# Fitting a nanobody to an archaeal DUF1257 protein

A site made of helix, exposed strand edge and loops poses a mixed chemical problem: nonpolar side chains need covering, while backbone groups and charges need partners to replace the water they lose. Here a nanobody meets such a site on a DUF1257 domain-containing protein from *Archaeoglobus fulgidus*. All structures and binding effects are computed, and none has been checked by experiment.

Target: MRTRIKNPNREIARLAFEKLVEKYNAKKTSEVVDFFGKRVRVDFGMALKNGTLGIIISDEIEFVGDRFILGNIFEEAQREFGKYYVSIAVMESLRAMGYRVSGKELEGGILIEANR

Starting nanobody: QVQLQESGGGLEQAGDSLRLSCAASGLTDSNYLLGWFRQAPGKEREFVAYIDLSSGTLYYTNSVKGRFTISRDNAKNTVYLQMNSLKPEDTAVYYCARVNIERLLRDGLKPDYWGQGTQVTVSS

Folding the sequences together gives this model.
């Protein structure tokens, strides 16, 4: 699945994926199994109880995994990654503007607090 | 055409509340941050609050945390700034602003559209 993120920054994508790994208490991997049972090398990946999920980074971010095995986790992880990625990018932009920035995960979104 | 229309500014006393609205028209999707900057006399514009229209993620500057709340009407592209416990230092022109998320890393948190501004004045 392609995301709303165009021309992604690889370091920000790495940090956002680290948040996913932490959220699901997963193990990192460089290879995932797709819907067809095929092993696919990915830029960042994680192994869950029921399957594997990862991303391939080009001019967009593509999610790879077996949607049938992962079920709701496949869609949830994509939404959470997008949220983490954008929030990290916003925090970096605020820091470049001279703000000290912290973030908290809250119900319905991530609350980002910025001090100057 | 994208238009941002602020409303709700006025003269208040310290400790009072005020609610600002920003109606956004001409949006083609929800891939934007929408929210508020303010400019006090003799100062540069400063970030106040944003909401990510897609994820609902909220962003606040520290000086307004706990006093101001940004929210939106889910049925409309309208965001609100509820301003409680107003202080004289909140006196400023408040601008609605939009940031294009697709260009966030290239352009930074630089708004691509601004509203006309609404004056908020808080007296002692």
């Amino acid at each position: 699945m392609r995301t709303r993120i165009k021309n992604p920054n690889r370091e920000i994508a790495r940090l956002a994926f680290e948040k996913l790994v932490e959220k699901y208490n997963a193990k990192k991997t460089s290879e995932v199994v797709d819907f067809f049972g095929k092993r696919v090398r990915v830029d960042f990946g994680m192994a869950l109880k029921n399957g594997t999920l990862g991303i391939i980074i080009s001019d967009e971010i593509e999610f790879v995994g077996d949607r049938f095995i992962l079920g709701n986790i496949f869609e949830e992880a994509q939404r959470e990654f997008g949220k983490y990625y954008v929030s990290i990018a916003v925090m970096e932009s605020l820091r470049a503007m001279g703000y000290r920035v912290s973030g908290k995960e809250l119900e319905g979104g991530i609350l980002i607090e910025a001090n100057r | 055409q994208v238009q941002l229309q602020e409303s709700g500014g006025g003269l208040e006393q310290a400790g009072d509340s005020l609610r600002l609205s920003c109606a956004a028209s001409g949006l083609t999707d929800s891939n934007y941050l929408l929210g508020w900057f303010r400019q006090a006399p003799g100062k540069e514009r400063e970030f106040v609050a944003y909401i990510d229209l897609s994820s609902g993620t909220l962003y606040y500057t520290n000086s307004v945390k706990g006093r101001f709340t940004i929210s939106r009407d889910n049925a409309k592209n309208t965001v609100y700034l509820q301003m409680n416990s107003l202080k004289p230092e909140d006196t400023a022109v408040y601008y609605c602003a939009r940031v294009n998320i697709e260009r966030l890393l290239r352009d930074g948190l630089k708004p691509d559209y601004w509203g006309q501004g609404t004056q908020v004045t808080v007296s002692s």

Numbering runs sequentially along each chain, without an antibody scheme. Replacements are always in the binder, and the residues they touch are the target's. Each trial is compared with the working design, the best so far.

## Trial 1: Ser54Asp, Ser55Lys, Tyr59Lys, Gly108Ser

Q: In CDR2, Ser54 grazes target Arg4, Ser55 meets Lys83, and Tyr59 covers Ser87, Val90 and Ile112. CDR3's Gly108 skims Ser93. What do three charges and a serine do here?

A: Computed binding goes down sharply, and no reliable pose emerges. Burying Lys59 against nonpolar residues may be costly, but the cause is unresolved.

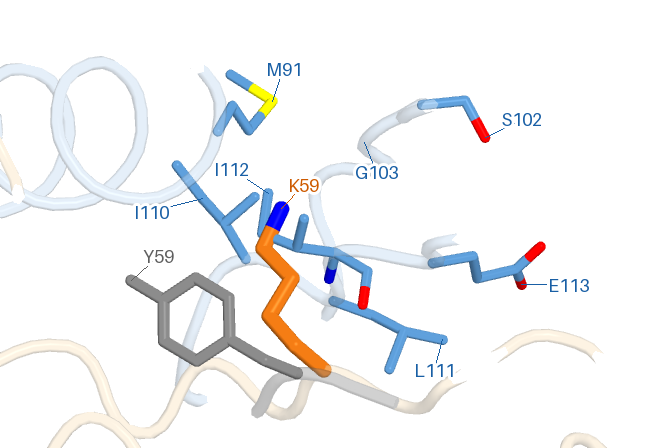
Tyr59Lys, laid onto the earlier pose near Ile110, Leu111 and Ile112, with the old side chain gray, the new one orange and target residues blue. Dashes in these pictures mark polar contacts in a single prediction; the description keeps to bonds found in a majority of the models.

## Trial 2: Asp52Glu, Ser55Gly

Q: Asp52 forms a salt bridge with target Arg4, and Ser55 rests on Lys83. What if the acid lengthens and the serine becomes glycine?

A: The variant ranks lower. Glu52 lies against Val86 without the salt bridge, and Gly55 only brushes Gly108 and Gly109. Binder Asn62 also loses its backbone bond to Ala114, suggesting a wider disturbance.

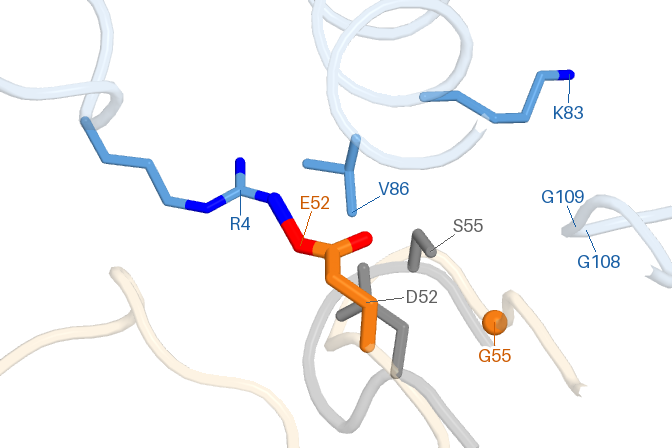
Asp52Glu and Ser55Gly with target Arg4, Lys83 and Val86.

## Trial 3: Tyr59Val

Q: Tyr59 spans target Ser87, Val90 and Ile112. How does the smaller valine compare?

A: It brings a predicted gain and enters the working design. Val59 keeps the nonpolar partners, Val90 and Ile112, while binder Phe47 reaches Ala114. Less bulk probably lets the surfaces settle together.

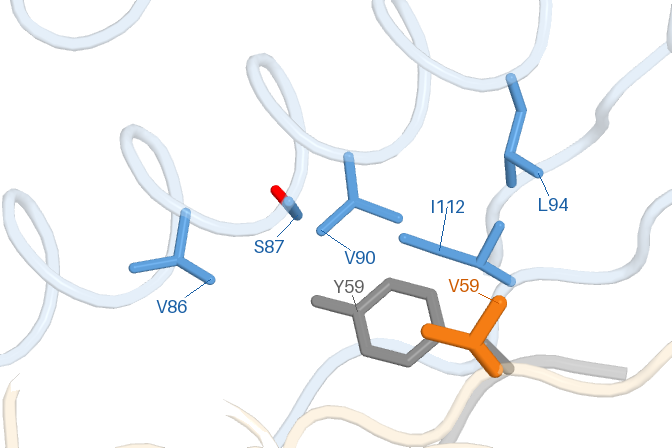
Tyr59Val with target Ser87, Val90 and Ile112.

## Trial 4: Ser55Arg, Thr57Asn

Q: Ser55 touches target Lys83, and Thr57 touches Ile110. What follows with arginine and asparagine?

A: Predicted affinity increases, and both are carried forward. Arg55 lies along Gly82, Lys83 and Val86, while Asn57 hydrogen-bonds to the backbones of Lys83 and Ile110. Together these contacts seem to outweigh losing binder Asp52's salt bridge.

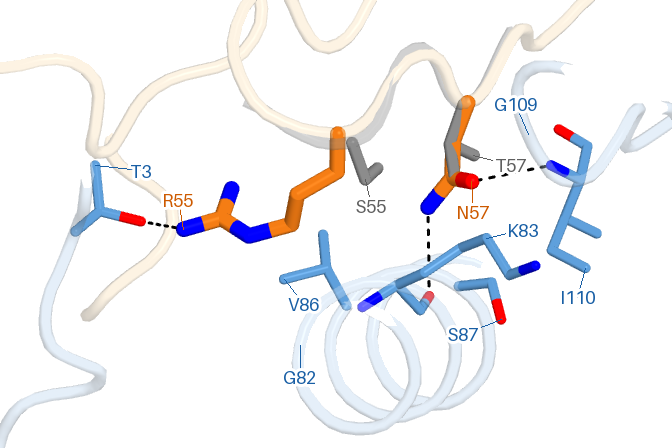
Ser55Arg and Thr57Asn with target Gly82, Lys83, Val86 and Ile110.

## Trial 5: Asp29Leu, Asn57Gln

Q: CDR1's Asp29 has no steady partner, while Asn57 links target Lys83 and Ile110. What about leucine and a longer amide?

A: The predicted loss is large. Leu29 finds no partner either, and Gln57 rests on Val86 without the hydrogen bonds. Its extra carbon may misplace the amide, though Leu29 could also contribute.

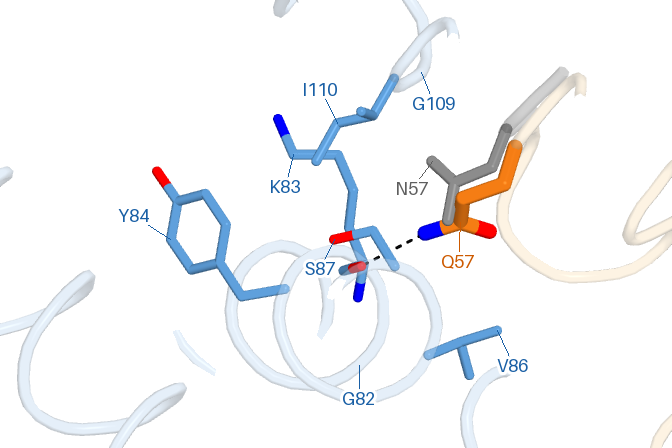
Asn57Gln with target Lys83, Val86 and Ile110.

## Trial 6: Ser30Thr, Val59Ile, Leu104Val, Leu105Phe

Q: Ser30 grazes target Met1 and Thr3, and Val59 meets Val90 and Ile112. In CDR3, Leu104 covers Ala89 and Val90, and Leu105 covers Asn9 and Ile12. Does reshaping all four matter?

A: Computed binding goes down. Thr30 has no steady contact, the other three keep their partners, and binder Glu102 loses its hydrogen bond to Asn7. These small shifts identify no single cause.

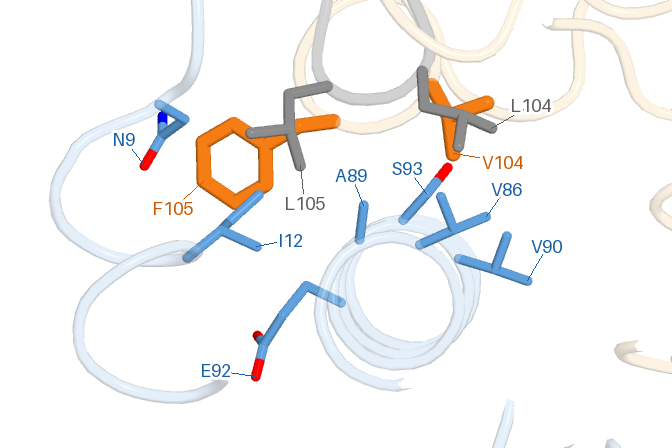
Leu104Val and Leu105Phe with target Asn9, Ile12, Ala89 and Val90.

## Trial 7: Leu58Phe, Leu105Tyr

Q: Leu58 pairs its backbone with target Ile110 and Ile112, and Leu105 sits on Asn9 and Ile12. How do aromatic rings fare?

A: They are predicted to impair binding greatly. Phe58 keeps the pairing and adds Leu111, while Tyr105 trades Asn9 for Glu92. Either ring may fit awkwardly despite its new contact.

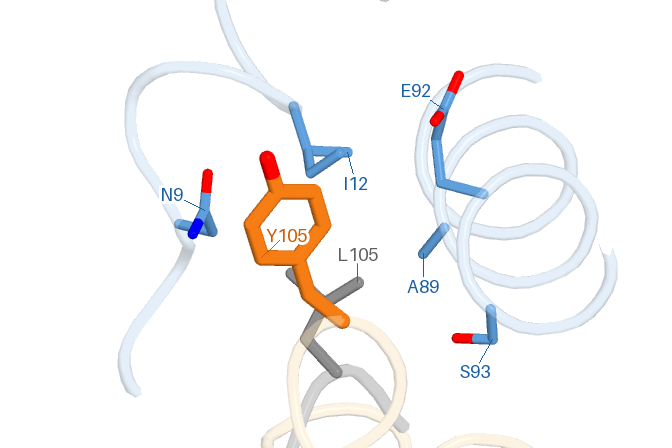
Leu105Tyr with target Asn9, Ile12 and Glu92.

## Trial 8: Asn57Tyr, Leu105Val

Q: Asn57 bonds to the target backbone at Lys83 and Ile110, and Leu105 touches Asn9 and Ile12. What if the first grows and the second shrinks?

A: This variant ranks far lower. Val105 keeps its partners, but Tyr57 only leans on Lys83. The ring probably cannot fit where the amide linked helix and strand.

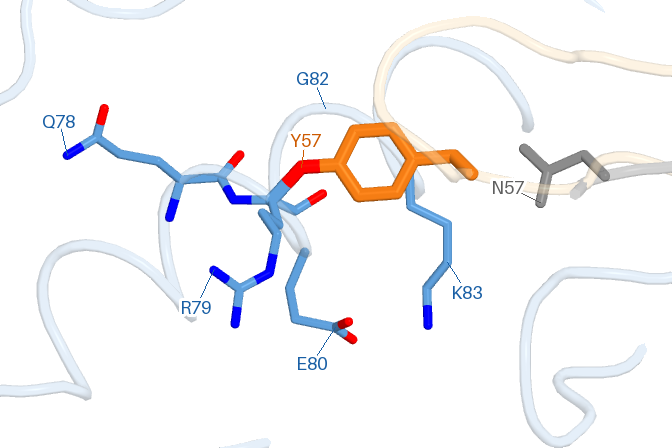
Asn57Tyr near target Arg79, Gly82 and Lys83, with the old binder laid onto the new pose.

## Trial 9: Gly56Tyr, Val59Met

Q: Gly56 skims target Gly108 and Gly109, while Val59 contacts Val90 and Ile112. What do tyrosine and methionine bring?

A: Predicted affinity decreases steeply. Tyr56 makes only glancing contacts, Met59 loses Val90, and binder Asn57 lets go of Ile110. The added bulk may displace CDR2.

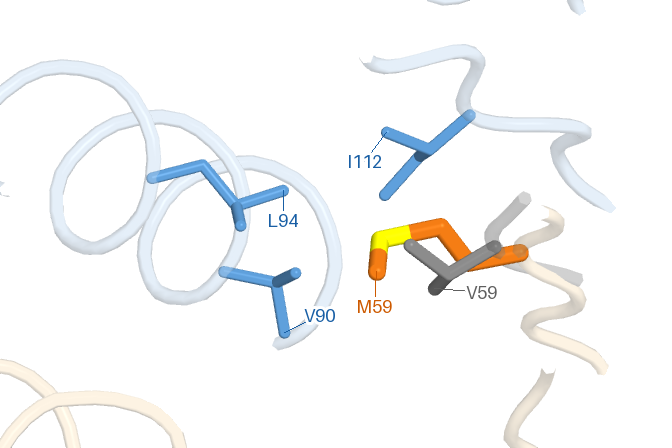
Val59Met with target Val90, Leu94 and Ile112.

## Trial 10: Gly56Ile, Leu58Met

Q: Gly56 lies lightly against target Gly108 and Gly109, and Leu58 pairs with the strand. How do isoleucine and methionine compare?

A: A large predicted loss follows. Ile56 gains Lys83, Gly109 and a backbone bond to Ile110, and Met58 keeps the pairing. Binder Arg55 and Asn57 lose some packing, but the contacts hardly explain so large a drop.

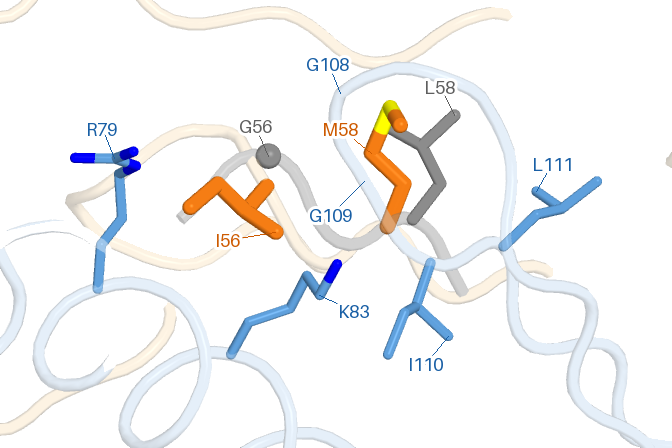
Gly56Ile and Leu58Met with target Lys83, Gly109 and Ile110.

## Trial 11: Leu109His

Q: CDR3's Leu109 rests on target Leu94. What happens with a more polar histidine?

A: Computed binding is essentially unchanged, so leucine stays. His109 touches Leu94 and Met97, and its flat ring may offer comparable cover.

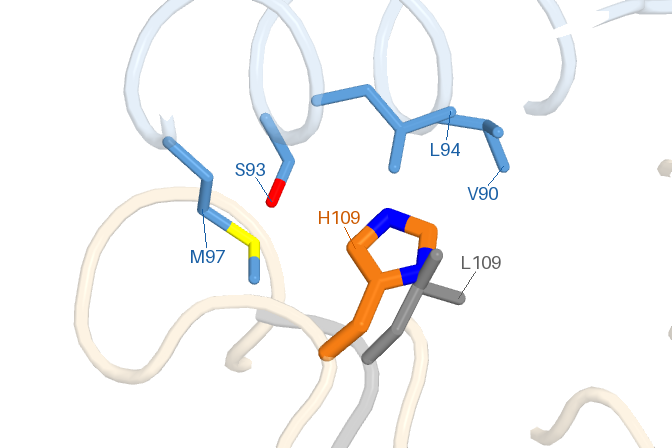
Leu109His with target Leu94 and Met97.

## Trial 12: Gly56Leu, Asn57Ser, Val59Gly, Gly108Ser

Q: Gly56 grazes target Gly108 and Gly109, Asn57 bonds to Lys83 and Ile110, Val59 covers Val90 and Ile112, and binder Gly108 brushes Ser93. What does redistributing their bulk do?

A: It is predicted to improve binding, and all four replacements join the working design. Leu56 packs against Arg79, Lys83 and Gly109 and bonds to Ile110 backbone to backbone. Ser57 hydrogen-bonds to Ser87, and Ser108 engages Ser93 and Met97. Gly59 apparently makes room for binder Tyr50, which now covers Val90 and Ile112. The credit belongs to the set.

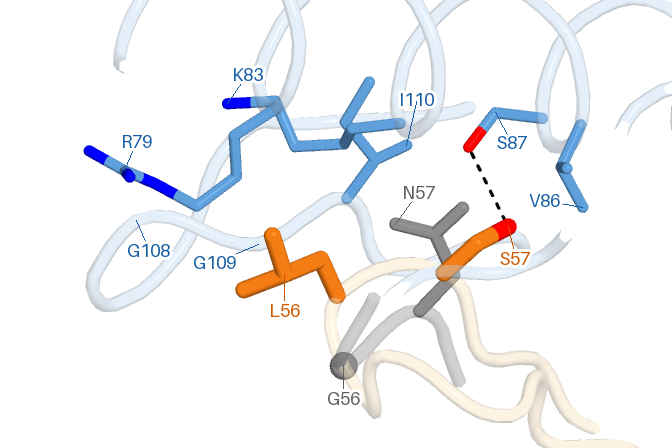
Gly56Leu and Asn57Ser with target Arg79, Lys83, Ser87 and Ile110.

## Trial 13: Ser108Tyr

Q: Ser108 has a backbone hydrogen bond with target Ser93 and touches Met97. How does tyrosine do?

A: Predicted affinity holds about level, and serine remains. Tyr108 spreads over Ser93, Ala96 and Met97, perhaps offsetting the lost hydrogen bond.

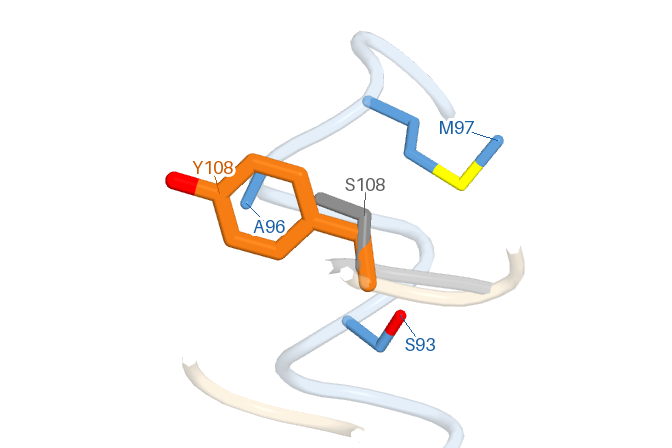
Ser108Tyr with target Ser93, Ala96 and Met97.

## Trial 14: Glu102Leu, Leu104Arg

Q: Glu102 hydrogen-bonds to target Asn7, and Leu104 lies on Ala89 and Ser93. What if the charged position turns nonpolar and the nonpolar one charged?

A: Computed binding goes down heavily. The pose shifts, both new residues barely reach the target, and binder bonds to Thr3 and Arg4 disappear. Leucine cannot replace the side-chain hydrogen bond, and arginine probably suits the helix face poorly.

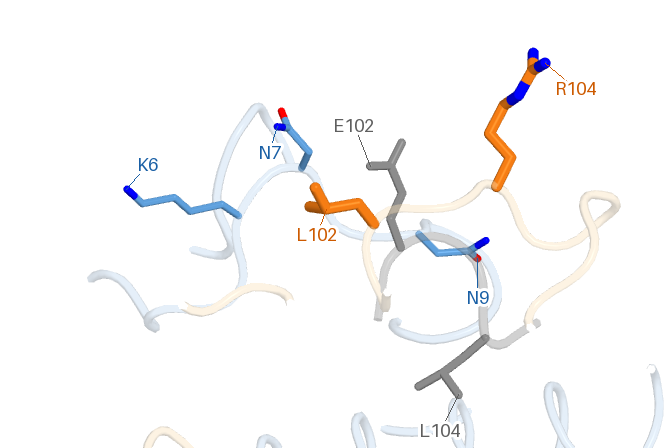
Glu102Leu and Leu104Arg near target Lys6, Asn7 and Asn9, with the old binder laid onto the new pose.

## Trial 15: Gly59Tyr

Q: Gly59 only skims target Leu111 and Ile112. What does restoring the original tyrosine do?

A: The design ranks much lower. Tyr59 regains Ser87, Val90 and Ile112, but binder Tyr50 loses Val90 and Ser30 loses its backbone bond to Arg4. The two rings likely compete for one space.

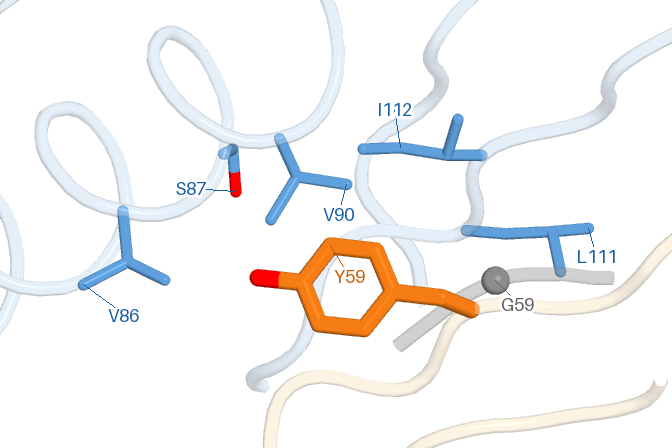
Gly59Tyr with target Ser87, Val90 and Ile112.

## Trial 16: Leu53Met, Leu56Glu, Ser108Phe, Leu109Val

Q: Leu53 holds target Met1 and Thr3, Leu56 meets Arg79, Lys83 and Gly109, Ser108 touches Ser93 and Met97, and Leu109 covers Leu94. What comes of replacing all four?

A: Predicted affinity decreases markedly. Glu56 forms a salt bridge with Arg79, but Met53 and Phe108 have no steady contacts, and Val109 leaves Leu94. The lost packing plausibly outweighs the charge pair.

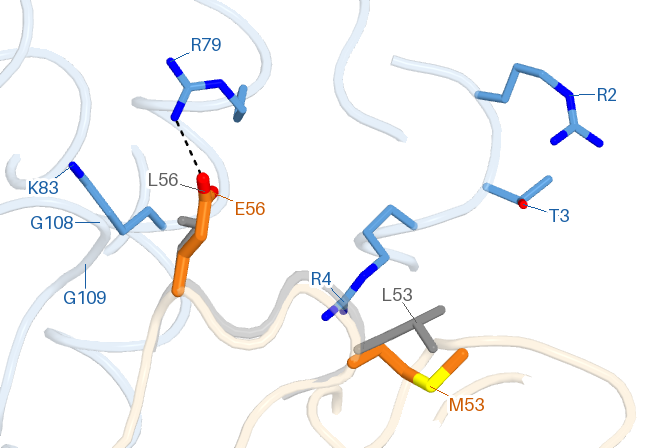
Leu53Met and Leu56Glu with target Thr3, Arg79 and Lys83.

## What this target wants from a binder

The best design comes from trial 12. It carries Ser55Arg, Gly56Leu, Thr57Ser, Tyr59Gly and Gly108Ser, and its predicted binding is far above that of the start, with a confidently modelled interface.

Final nanobody: QVQLQESGGGLEQAGDSLRLSCAASGLTDSNYLLGWFRQAPGKEREFVAYIDLSRLSLGYTNSVKGRFTISRDNAKNTVYLQMNSLKPEDTAVYYCARVNIERLLRDSLKPDYWGQGTQVTVSS

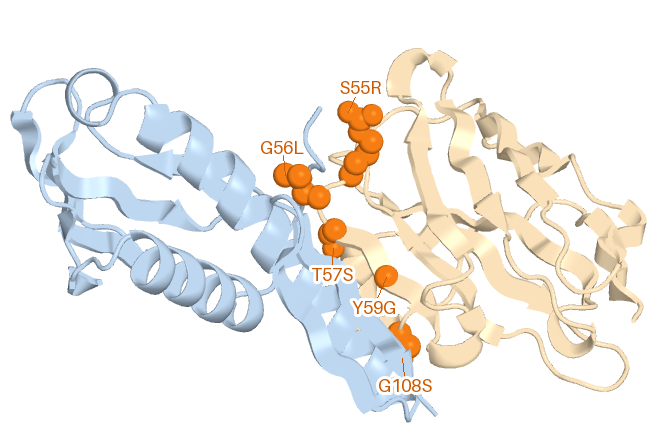
The final complex, with the target pale blue, the binder pale orange and side chains that differ from the start as orange spheres.

The predictions favor backbone pairing of binder Leu56, Leu58, Tyr60 and Asn62 along target Ile110 to Ala114, flanked by a salt bridge from binder Lys65 to Glu113. They favor a small residue at binder 59, leaving Tyr50 room to cover Val90 and Ile112, and a short polar residue at 57. Leucine suits 56 alongside Ser57 and Gly59, though it is never tested alone.

In CDR3, the favored designs keep Leu104 and Leu105 against the target's helices and Glu102 beside Asn7, while 108 tolerates tyrosine and 109 histidine. Binder Ser30, Asp52 and Leu53 hold the target's N-terminal stretch.

The predictions argue most clearly against bulk at 59. Combined replacements also caution against long side chains at 57, rings at 105, and charges on nonpolar patches. An added contact appears worthwhile only when its neighbors still fit.